Student: The target is a DUF2004 domain-containing protein from Rhodobacterales: MSNDEYETTAREAIKSLIGKPEGEDNVTLFLEHHLAELEPEYFSSTYGSTTPEATQIVDSLVFVHSWSSEDDGTVDVFDFSLPGSVTDYLLSVRFSGDEVKEISMES

The starting binder is a nanobody: QLQLVESGGGLVQAGGSMRLSCAASGTISGYAVGWHRQAPGKQRELVAKIRYSYPIYDDSVKGRFTISRDNTKNTVYLQMNSLKVEDTAVYYCAAREMRGFGPEYWGQGTQVTVSS

The predicted pose of the binder on its target:
């Protein structure tokens, strides 16, 4: 897979966890933390609402960087965060081959 | 409770080099570990952080500073080259578990003074 295909697959995987039990320790945790901790003005200026829908926030995630979780040079982790550099927290998507293996909230 | 102890600070001339160490009281392999600095009268700022083997740097230090970790010694290093007077600060080591939320642990700091 190309890097663009990995990014697309990762974004789809993140979005698929909205409202799911499997997202409670990653996507939902990330969303709830930032809705609670960031200034309402960030959300109104970015999304047009101080209480944006989860899908709006997830659709707005920016790619930050990719890296190899092993020292073999194989890039398998793709990191995403909120637009505007307002947080050090990331949603990290780790691949095994072409498949998403894990999504985690990391700092 | 993770405890962090910084060492290696001191006085150095501009253009010189210095290596800081952050020794942890326990296993750090699951932690993001970073160096922050605070100059007199300024707010503390992130200098470098390492997650697993992946480093990130503040733009002011890119190409001059290198962060690295040795998980077998529970130690993180900051190699500082081409030092400038502006790098003068107290340098603090900080660590937080990478996954989820958790407390951030801080060392007591080590003074770095760069003289012209």
């Amino acid at each position: 897979m190309s890097n663009d295909e990995y990014e697309t697959t990762a974004r789809e995987a993140i979005k698929s966890l909205i409202g799911k039990p499997e997202g409670e320790d990653n996507v939902t945790l990330f969303l709830e933390h930032h809705l609670a901790e960031l200034e309402p003005e960030y959300f109104s200026s970015t999304y047009g609402s101080t209480t944006p829908e989860a899908t709006q926030i997830v659709d707005s995630l920016v790619f930050v960087h990719s890296w190899s979780s092993e020292d073999d040079g194989t890039v398998d982790v793709f990191d995403f965060s909120l637009p505007g550099s307002v947080t050090d927290y990331l949603l990290s998507v780790r691949f095994s081959g072409d498949e998403v293996k894990e999504i985690s909230m990391e700092s | 409770q993770l405890q962090l102890v910084e060492s290696g600070g001191g006085l150095v001339q501009a253009g010189g080099s210095m290596r800081l160490s952050c020794a942890a009281s326990g296993t750090i392999s699951g932690y993001a570990v970073g160096w922050h600095r605070q100059a007199p009268g300024k707010q503390r700022e992130l200098v470098a952080k390492i997650r697993y083997s992946y480093p990130i740097y503040d733009d002011s230090v890119k190409g001059r500073f290198t962060i690295s970790r040795d998980n077998t010694k529970n130690t993180v290093y900051l190699q500082m080259n081409s030092l400038k007077v502006e790098d003068t600060a107290v340098y603090y080591c900080a660590a937080r578990e990478m996954r989820g939320f958790g407390p951030e642990y801080w060392g007591q700091g080590t003074q770095v003074t760069v003289s012209s």

Where do they meet, numbering each chain sequentially instead of by an antibody scheme?

Tutor: The target offers strands bearing His65, Trp67, Met105 and the acidic Asp79, Glu102 and Glu106, along with Leu29 and His33 in helices and Asp88, Tyr89 and Ser107 in loops. The nanobody engages mainly through its CDR2 and CDR3 loops. All the structures and binding effects here, however plausible, are computed and have not been measured.

Student: What happens with tyrosine in place of the binder's Arg51, in CDR2?

Tutor: Predicted binding is reduced. Arg51 rests against the target's Trp67 and Ser107 and forms salt bridges with Asp79 and Glu106. The mutant cannot be placed reliably, but a neutral ring is probably a poor substitute for a positive charge between those acids. The starting sequence remains the working design.

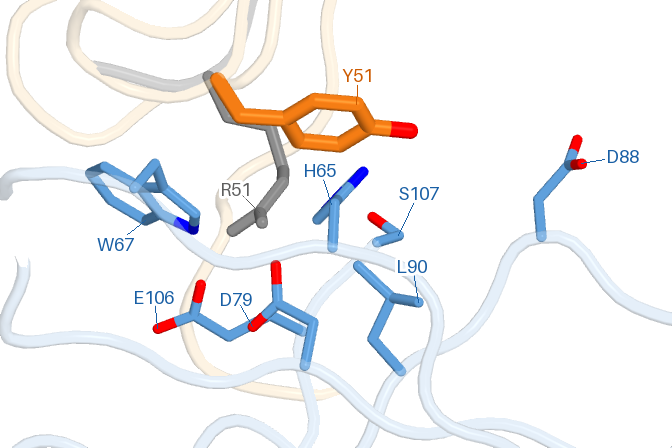
Tyrosine (orange) in place of binder Arg51 (gray), overlaid on the earlier pose, with target residues in blue, including Trp67, Asp79 and Glu106. In every panel, a dashed line is a polar contact in that particular model; only those that persist from model to model count as bonds in the text.

Student: And tryptophan in place of Phe101, in CDR3?

Tutor: That is predicted to be harmless, though no gain. Phe101 touches the target's Leu29, His33, Tyr89 and Met105. Tryptophan keeps all but Met105, while binder Arg99 stops packing against target Glu106. The patch seems to tolerate a larger ring without rewarding it, and Phe101 stays.

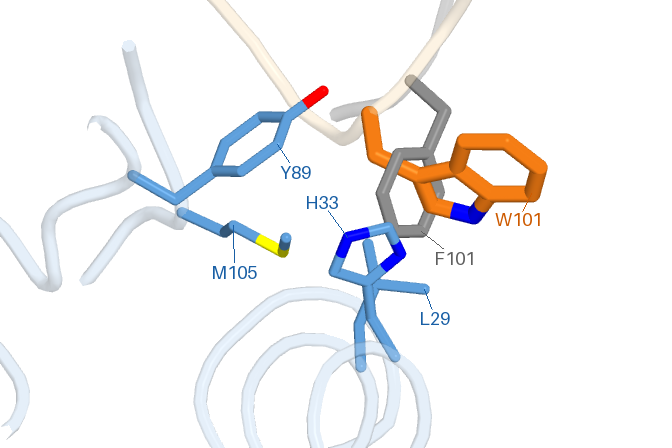
Tryptophan in place of binder Phe101, with target Leu29, His33, Tyr89 and Met105.

Student: What about serine in place of Arg99, in the same loop?

Tutor: This mutant is expected to be a weaker binder and is dropped. Arg99 pairs with the target's Glu102 and Glu106 and lies along Ser104 and Glu106. Serine has neither the charge nor the reach for that, which is a likely explanation, although the mutant's pose is uncertain.

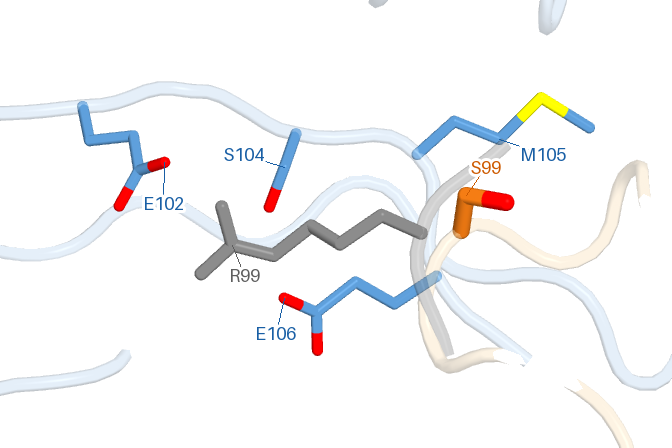
Serine in place of binder Arg99, overlaid on the earlier pose, with target Glu102, Ser104 and Glu106.

Student: Suppose the binder has glutamate in place of its own Gly102.

Tutor: The mutation is predicted to be harmful, so glycine stays. This CDR3 residue has no lasting contact with the target, and the mutant has no dependable pose, so contacts don't explain the result. The loop may need glycine's flexibility, or the acidic site may repel another negative charge.

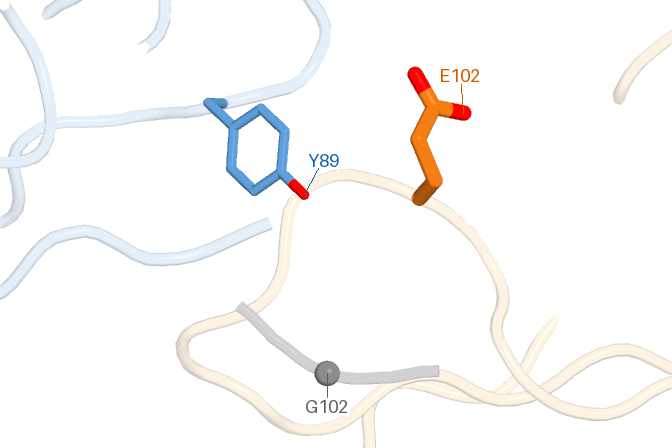
Glutamate in place of binder Gly102, overlaid on the earlier pose, with target Tyr89.

Student: How about arginine in place of Tyr52 and threonine in place of Pro55 in CDR2, together with lysine in place of Arg96 and methionine in place of Arg99 in CDR3?

Tutor: The combination is predicted to bind more weakly and is set aside. In the working design, Tyr52 leans on target Trp67, Pro55 makes no regular contact, and Arg96 grazes target Tyr89 and Ser107. Methionine cannot make Arg99's salt bridges, which may matter, but with simultaneous mutations and no trustworthy pose, none can be singled out.

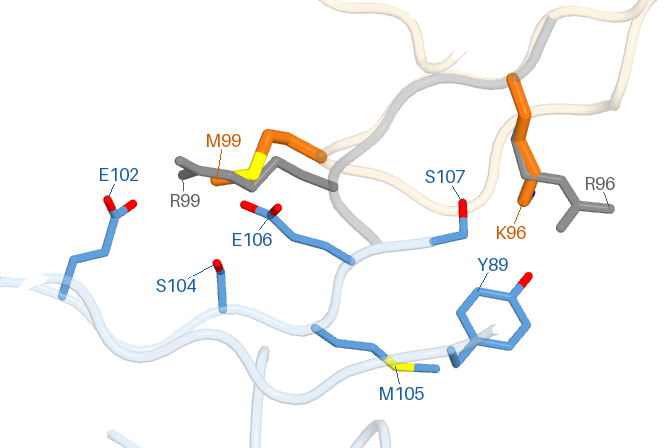
Methionine in place of binder Arg99 and lysine in place of Arg96, overlaid on the earlier pose, with target Tyr89, Glu102, Glu106 and Ser107.

Student: What does tyrosine in place of Arg99 do by itself?

Tutor: It reduces predicted binding, and arginine is kept. Where this mutant sits is unclear. Tyrosine is large and can hydrogen-bond, but those properties apparently don't replace the charge pairing with target Glu102 and Glu106.

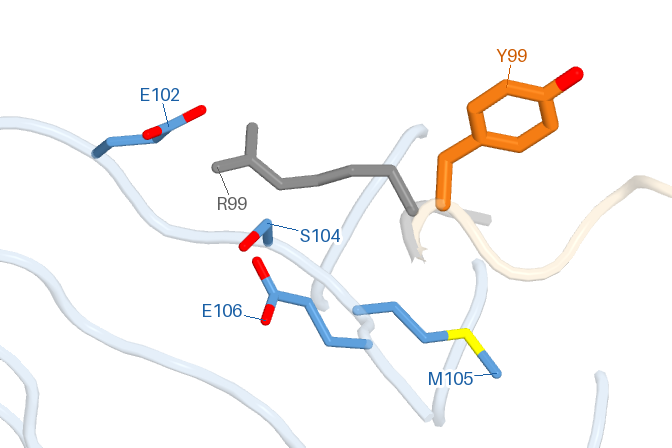
Tyrosine in place of binder Arg99, overlaid on the earlier pose, with target Glu102, Ser104 and Glu106.

Student: And phenylalanine in place of Arg99?

Tutor: A weaker binder is expected here too, so the working design stands. No clear pose emerges, but a nonpolar ring presumably offers little to the target glutamates that arginine engages.

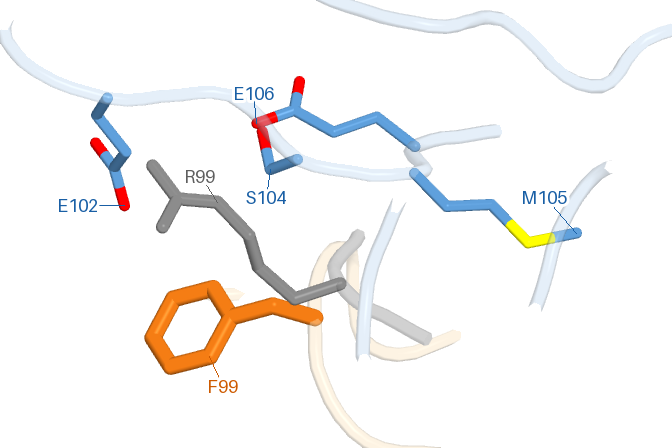
Phenylalanine in place of binder Arg99, overlaid on the earlier pose, with target Glu102, Ser104 and Glu106.

Student: What if phenylalanine in place of Arg99 comes with arginine in place of Tyr52, proline in place of Glu97 and threonine in place of Gly100?

Tutor: That set is predicted to be harmful and is not adopted. In the working design's CDR3, Glu97 only brushes target Ser107, while Gly100 makes a backbone-to-backbone hydrogen bond with target Met105. Proline or threonine could distort this stretch, on top of the loss of Arg99's charge and Tyr52's ring. The mutant's placement is unresolved, and the causes can't be separated.

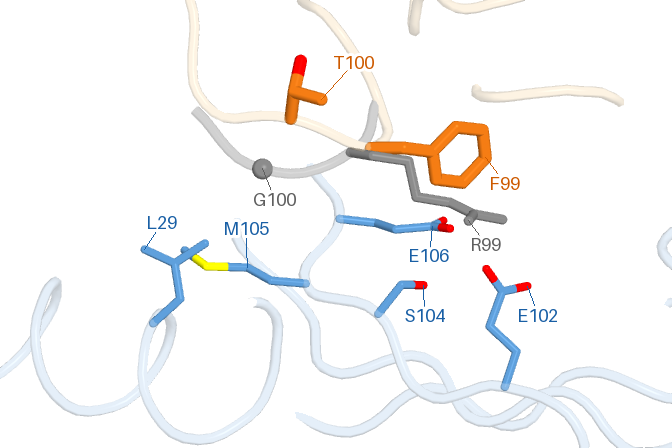
Phenylalanine in place of binder Arg99 and threonine in place of Gly100, overlaid on the earlier pose, with target Leu29, Glu102, Met105 and Glu106.

Student: How does serine in place of Arg96 fare?

Tutor: It is predicted to bind more weakly, so Arg96 stays. The arginine's faint contact with target Tyr89 and Ser107 hardly explains that, and the mutant gives no reliable pose. Perhaps Arg96 supports the loop's shape or complements the site's negative charge.

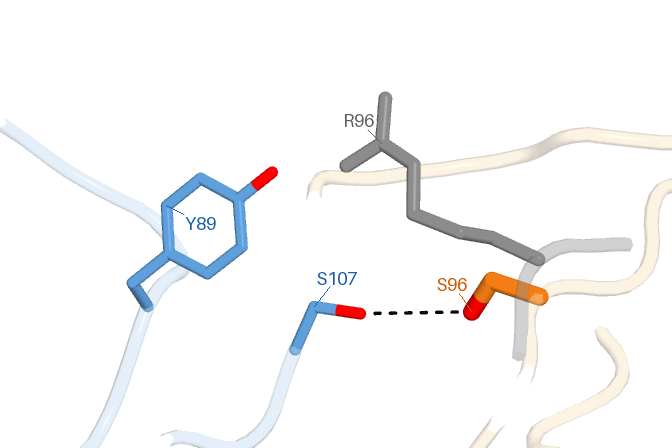
Serine in place of binder Arg96, with target Tyr89 and Ser107.

Student: And asparagine in place of Arg99?

Tutor: Predicted binding is again reduced, and the mutant is discarded. Its pose is uncertain, but asparagine cannot form salt bridges with target Glu102 and Glu106. Small, polar and aromatic replacements all fall short here, which points to the positive charge they all lack.

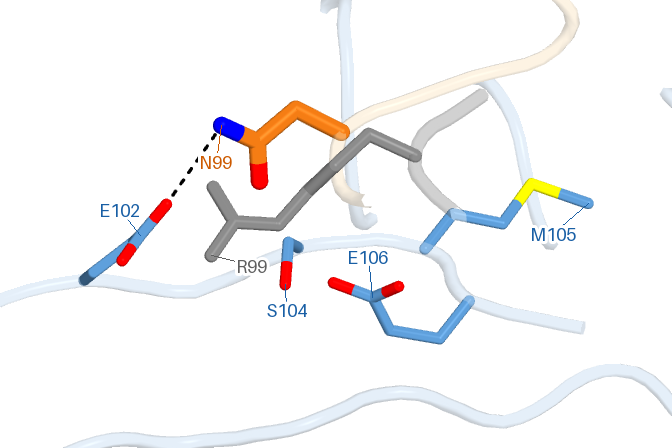
Asparagine in place of binder Arg99, with target Glu102, Ser104 and Glu106.

Student: Next door, what about valine in place of Met98?

Tutor: This mutant is expected to be a much stronger binder and becomes the working design. Valine keeps methionine's backbone hydrogen bond with target Ser107 and adds packing against Glu106. Being beta-branched, it favors an extended backbone, so it may steady CDR3 alongside the target's strand. The gain comes even though binder Arg51 loses its packing with target Ser107, Arg99 its packing with Ser104, and Tyr54 its hydrogen bond to His65.

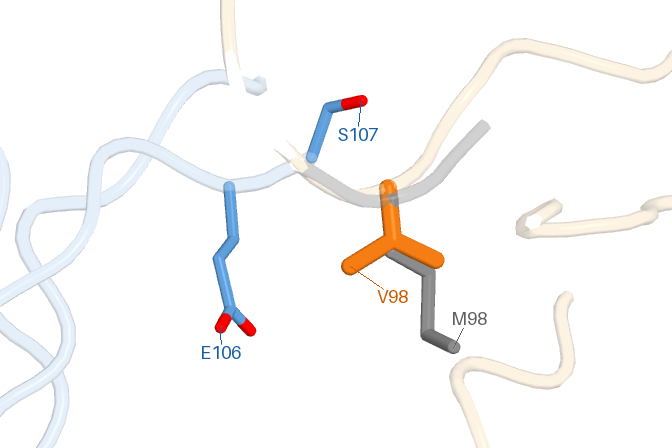
Valine in place of binder Met98, with target Glu106 and Ser107.

Student: From there, what does proline in place of Phe101 do?

Tutor: Predicted binding is improved, and proline joins Val98 in the working design. In the Val98 background, Phe101 contacts target His33 and Tyr89, whereas proline nestles against Leu29, His33 and Met105. Its compact ring may fit this largely nonpolar patch while stiffening the loop. Elsewhere, binder Arg51 gains a hydrogen bond to target Ser92, though binder Glu104 comes near the similarly charged target Asp88.

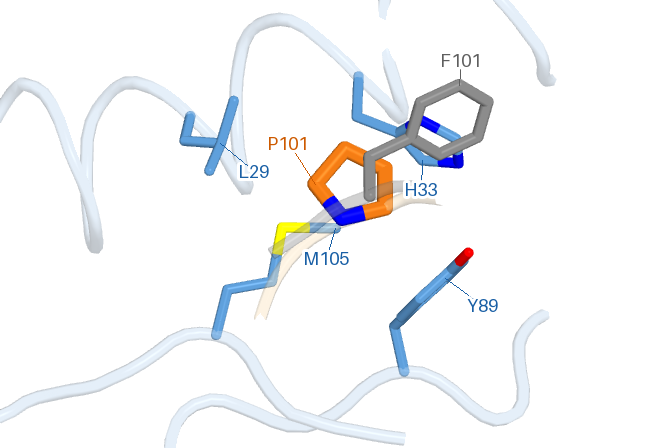
Proline in place of binder Phe101, with target Leu29, His33, Tyr89 and Met105.

Student: Back in CDR2, what about tyrosine in place of Lys49?

Tutor: That is predicted to be very harmful, and lysine is retained. In the working design, Lys49 has a salt bridge with target Asp88, while tyrosine finds no stable partner. Binder Arg96 also loses the bridge it now has to Asp88. New packing of binder Ile56 on target His65 and Pro101 on Tyr89 doesn't compensate, nor does parting binder Glu104 from Asp88. The lost charge may be responsible, or the bulky ring may disturb its neighbors.

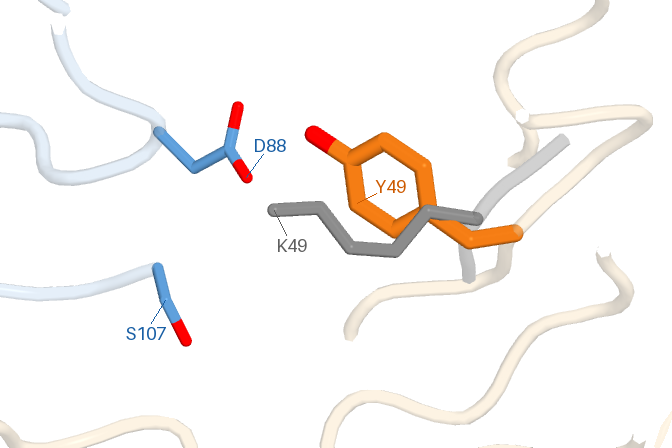
Tyrosine in place of binder Lys49, with target Asp88 and Ser107.

Student: What does arginine in place of Tyr52 do alone?

Tutor: The mutant is predicted to bind more weakly and is not taken up. Arginine keeps the contact with target Trp67 and adds a salt bridge with Glu106, and binder Pro101 gains contact with target Tyr89. Those changes look favorable, so the contacts don't account for the outcome.

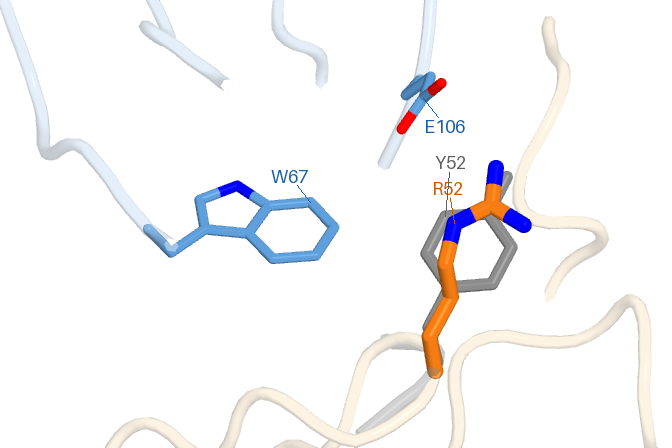
Arginine in place of binder Tyr52, with target Trp67 and Glu106.

Student: And threonine in place of Ser53?

Tutor: Predicted binding is essentially unchanged, so serine stays. It has no consistent target contact, and threonine only skims target Trp67 and Ser68, suggesting a peripheral position. Binder Arg51 loses its hydrogen bond to target Ser92 at no evident cost.

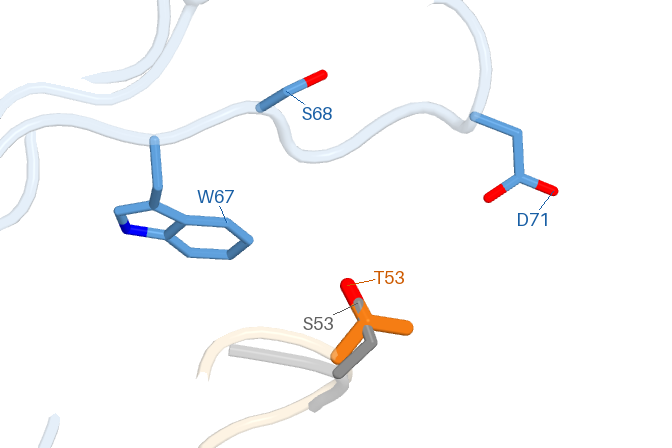
Threonine in place of binder Ser53, with target Trp67, Ser68 and Asp71.

Student: What about serine in place of Ala32 in CDR1, with arginine in place of Tyr52, leucine in place of Tyr54 and asparagine in place of Ile56 in CDR2?

Tutor: This mutant is predicted to bind more tightly and becomes the working design. Where Ala32 scarcely reaches target Ser107, serine hydrogen-bonds to that residue's backbone. Arg52 again lies against target Trp67 and pairs with Glu106. Leu54 takes over tyrosine's packing on target His65 and Trp67, and Asn56 gives up isoleucine's slight touch on His65.

Binder Arg51 regains contact with target Ser107 and loses its bond to Ser92. Binder Lys49 and Arg96 lose their bridges to target Asp88, so those appear dispensable here. No single mutation can take the credit, and since Arg52 alone is predicted to be harmful, its companions may either change its effect or outweigh it.

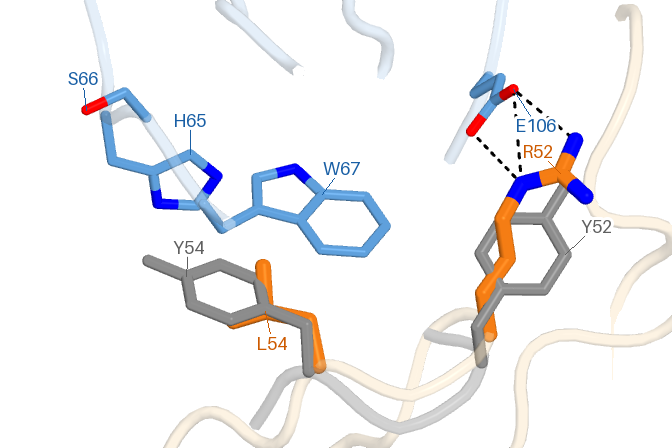
Leucine in place of binder Tyr54 and arginine in place of Tyr52, with target His65, Trp67 and Glu106.

Student: Which design comes out best overall?

Tutor: That one, carrying Ser32, Arg52, Leu54, Asn56, Val98 and Pro101. Its interface is modelled with confidence, and it is expected to be a far stronger binder than the starting nanobody. Its sequence is: QLQLVESGGGLVQAGGSMRLSCAASGTISGYSVGWHRQAPGKQRELVAKIRRSLPNYDDSVKGRFTISRDNTKNTVYLQMNSLKVEDTAVYYCAAREVRGPGPEYWGQGTQVTVSS

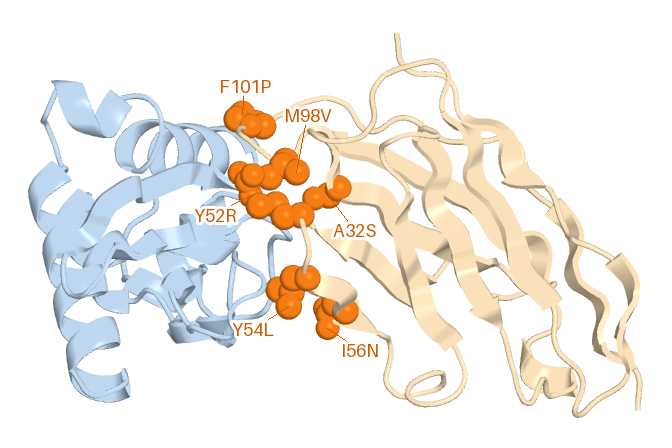
The whole final complex, with the target pale blue, the binder pale orange and the side chains that differ from the start as orange spheres.

Student: So what does this target want from a binder?

Tutor: The predictions favor positive charge facing its acids, with binder Arg51 at target Asp79 and Glu106, and Arg99 at target Glu102. They favor a CDR3 whose backbone pairs with target Ser107 and Met105, through a beta-branched valine at 98 and glycine at 100, followed by a compact proline against target Leu29, His33 and Met105. In CDR2, side chains at 52 and 54 cover target Trp67 and His65, though Ser32, Arg52, Leu54 and Asn56 are supported only as a group.

They argue against neutral replacements for binder Arg99, tyrosine at 49 or 51, serine at 96 and glutamate in place of Gly102. They also caution against judging by contacts alone, since a residue with little target contact can matter and an added salt bridge need not improve predicted binding.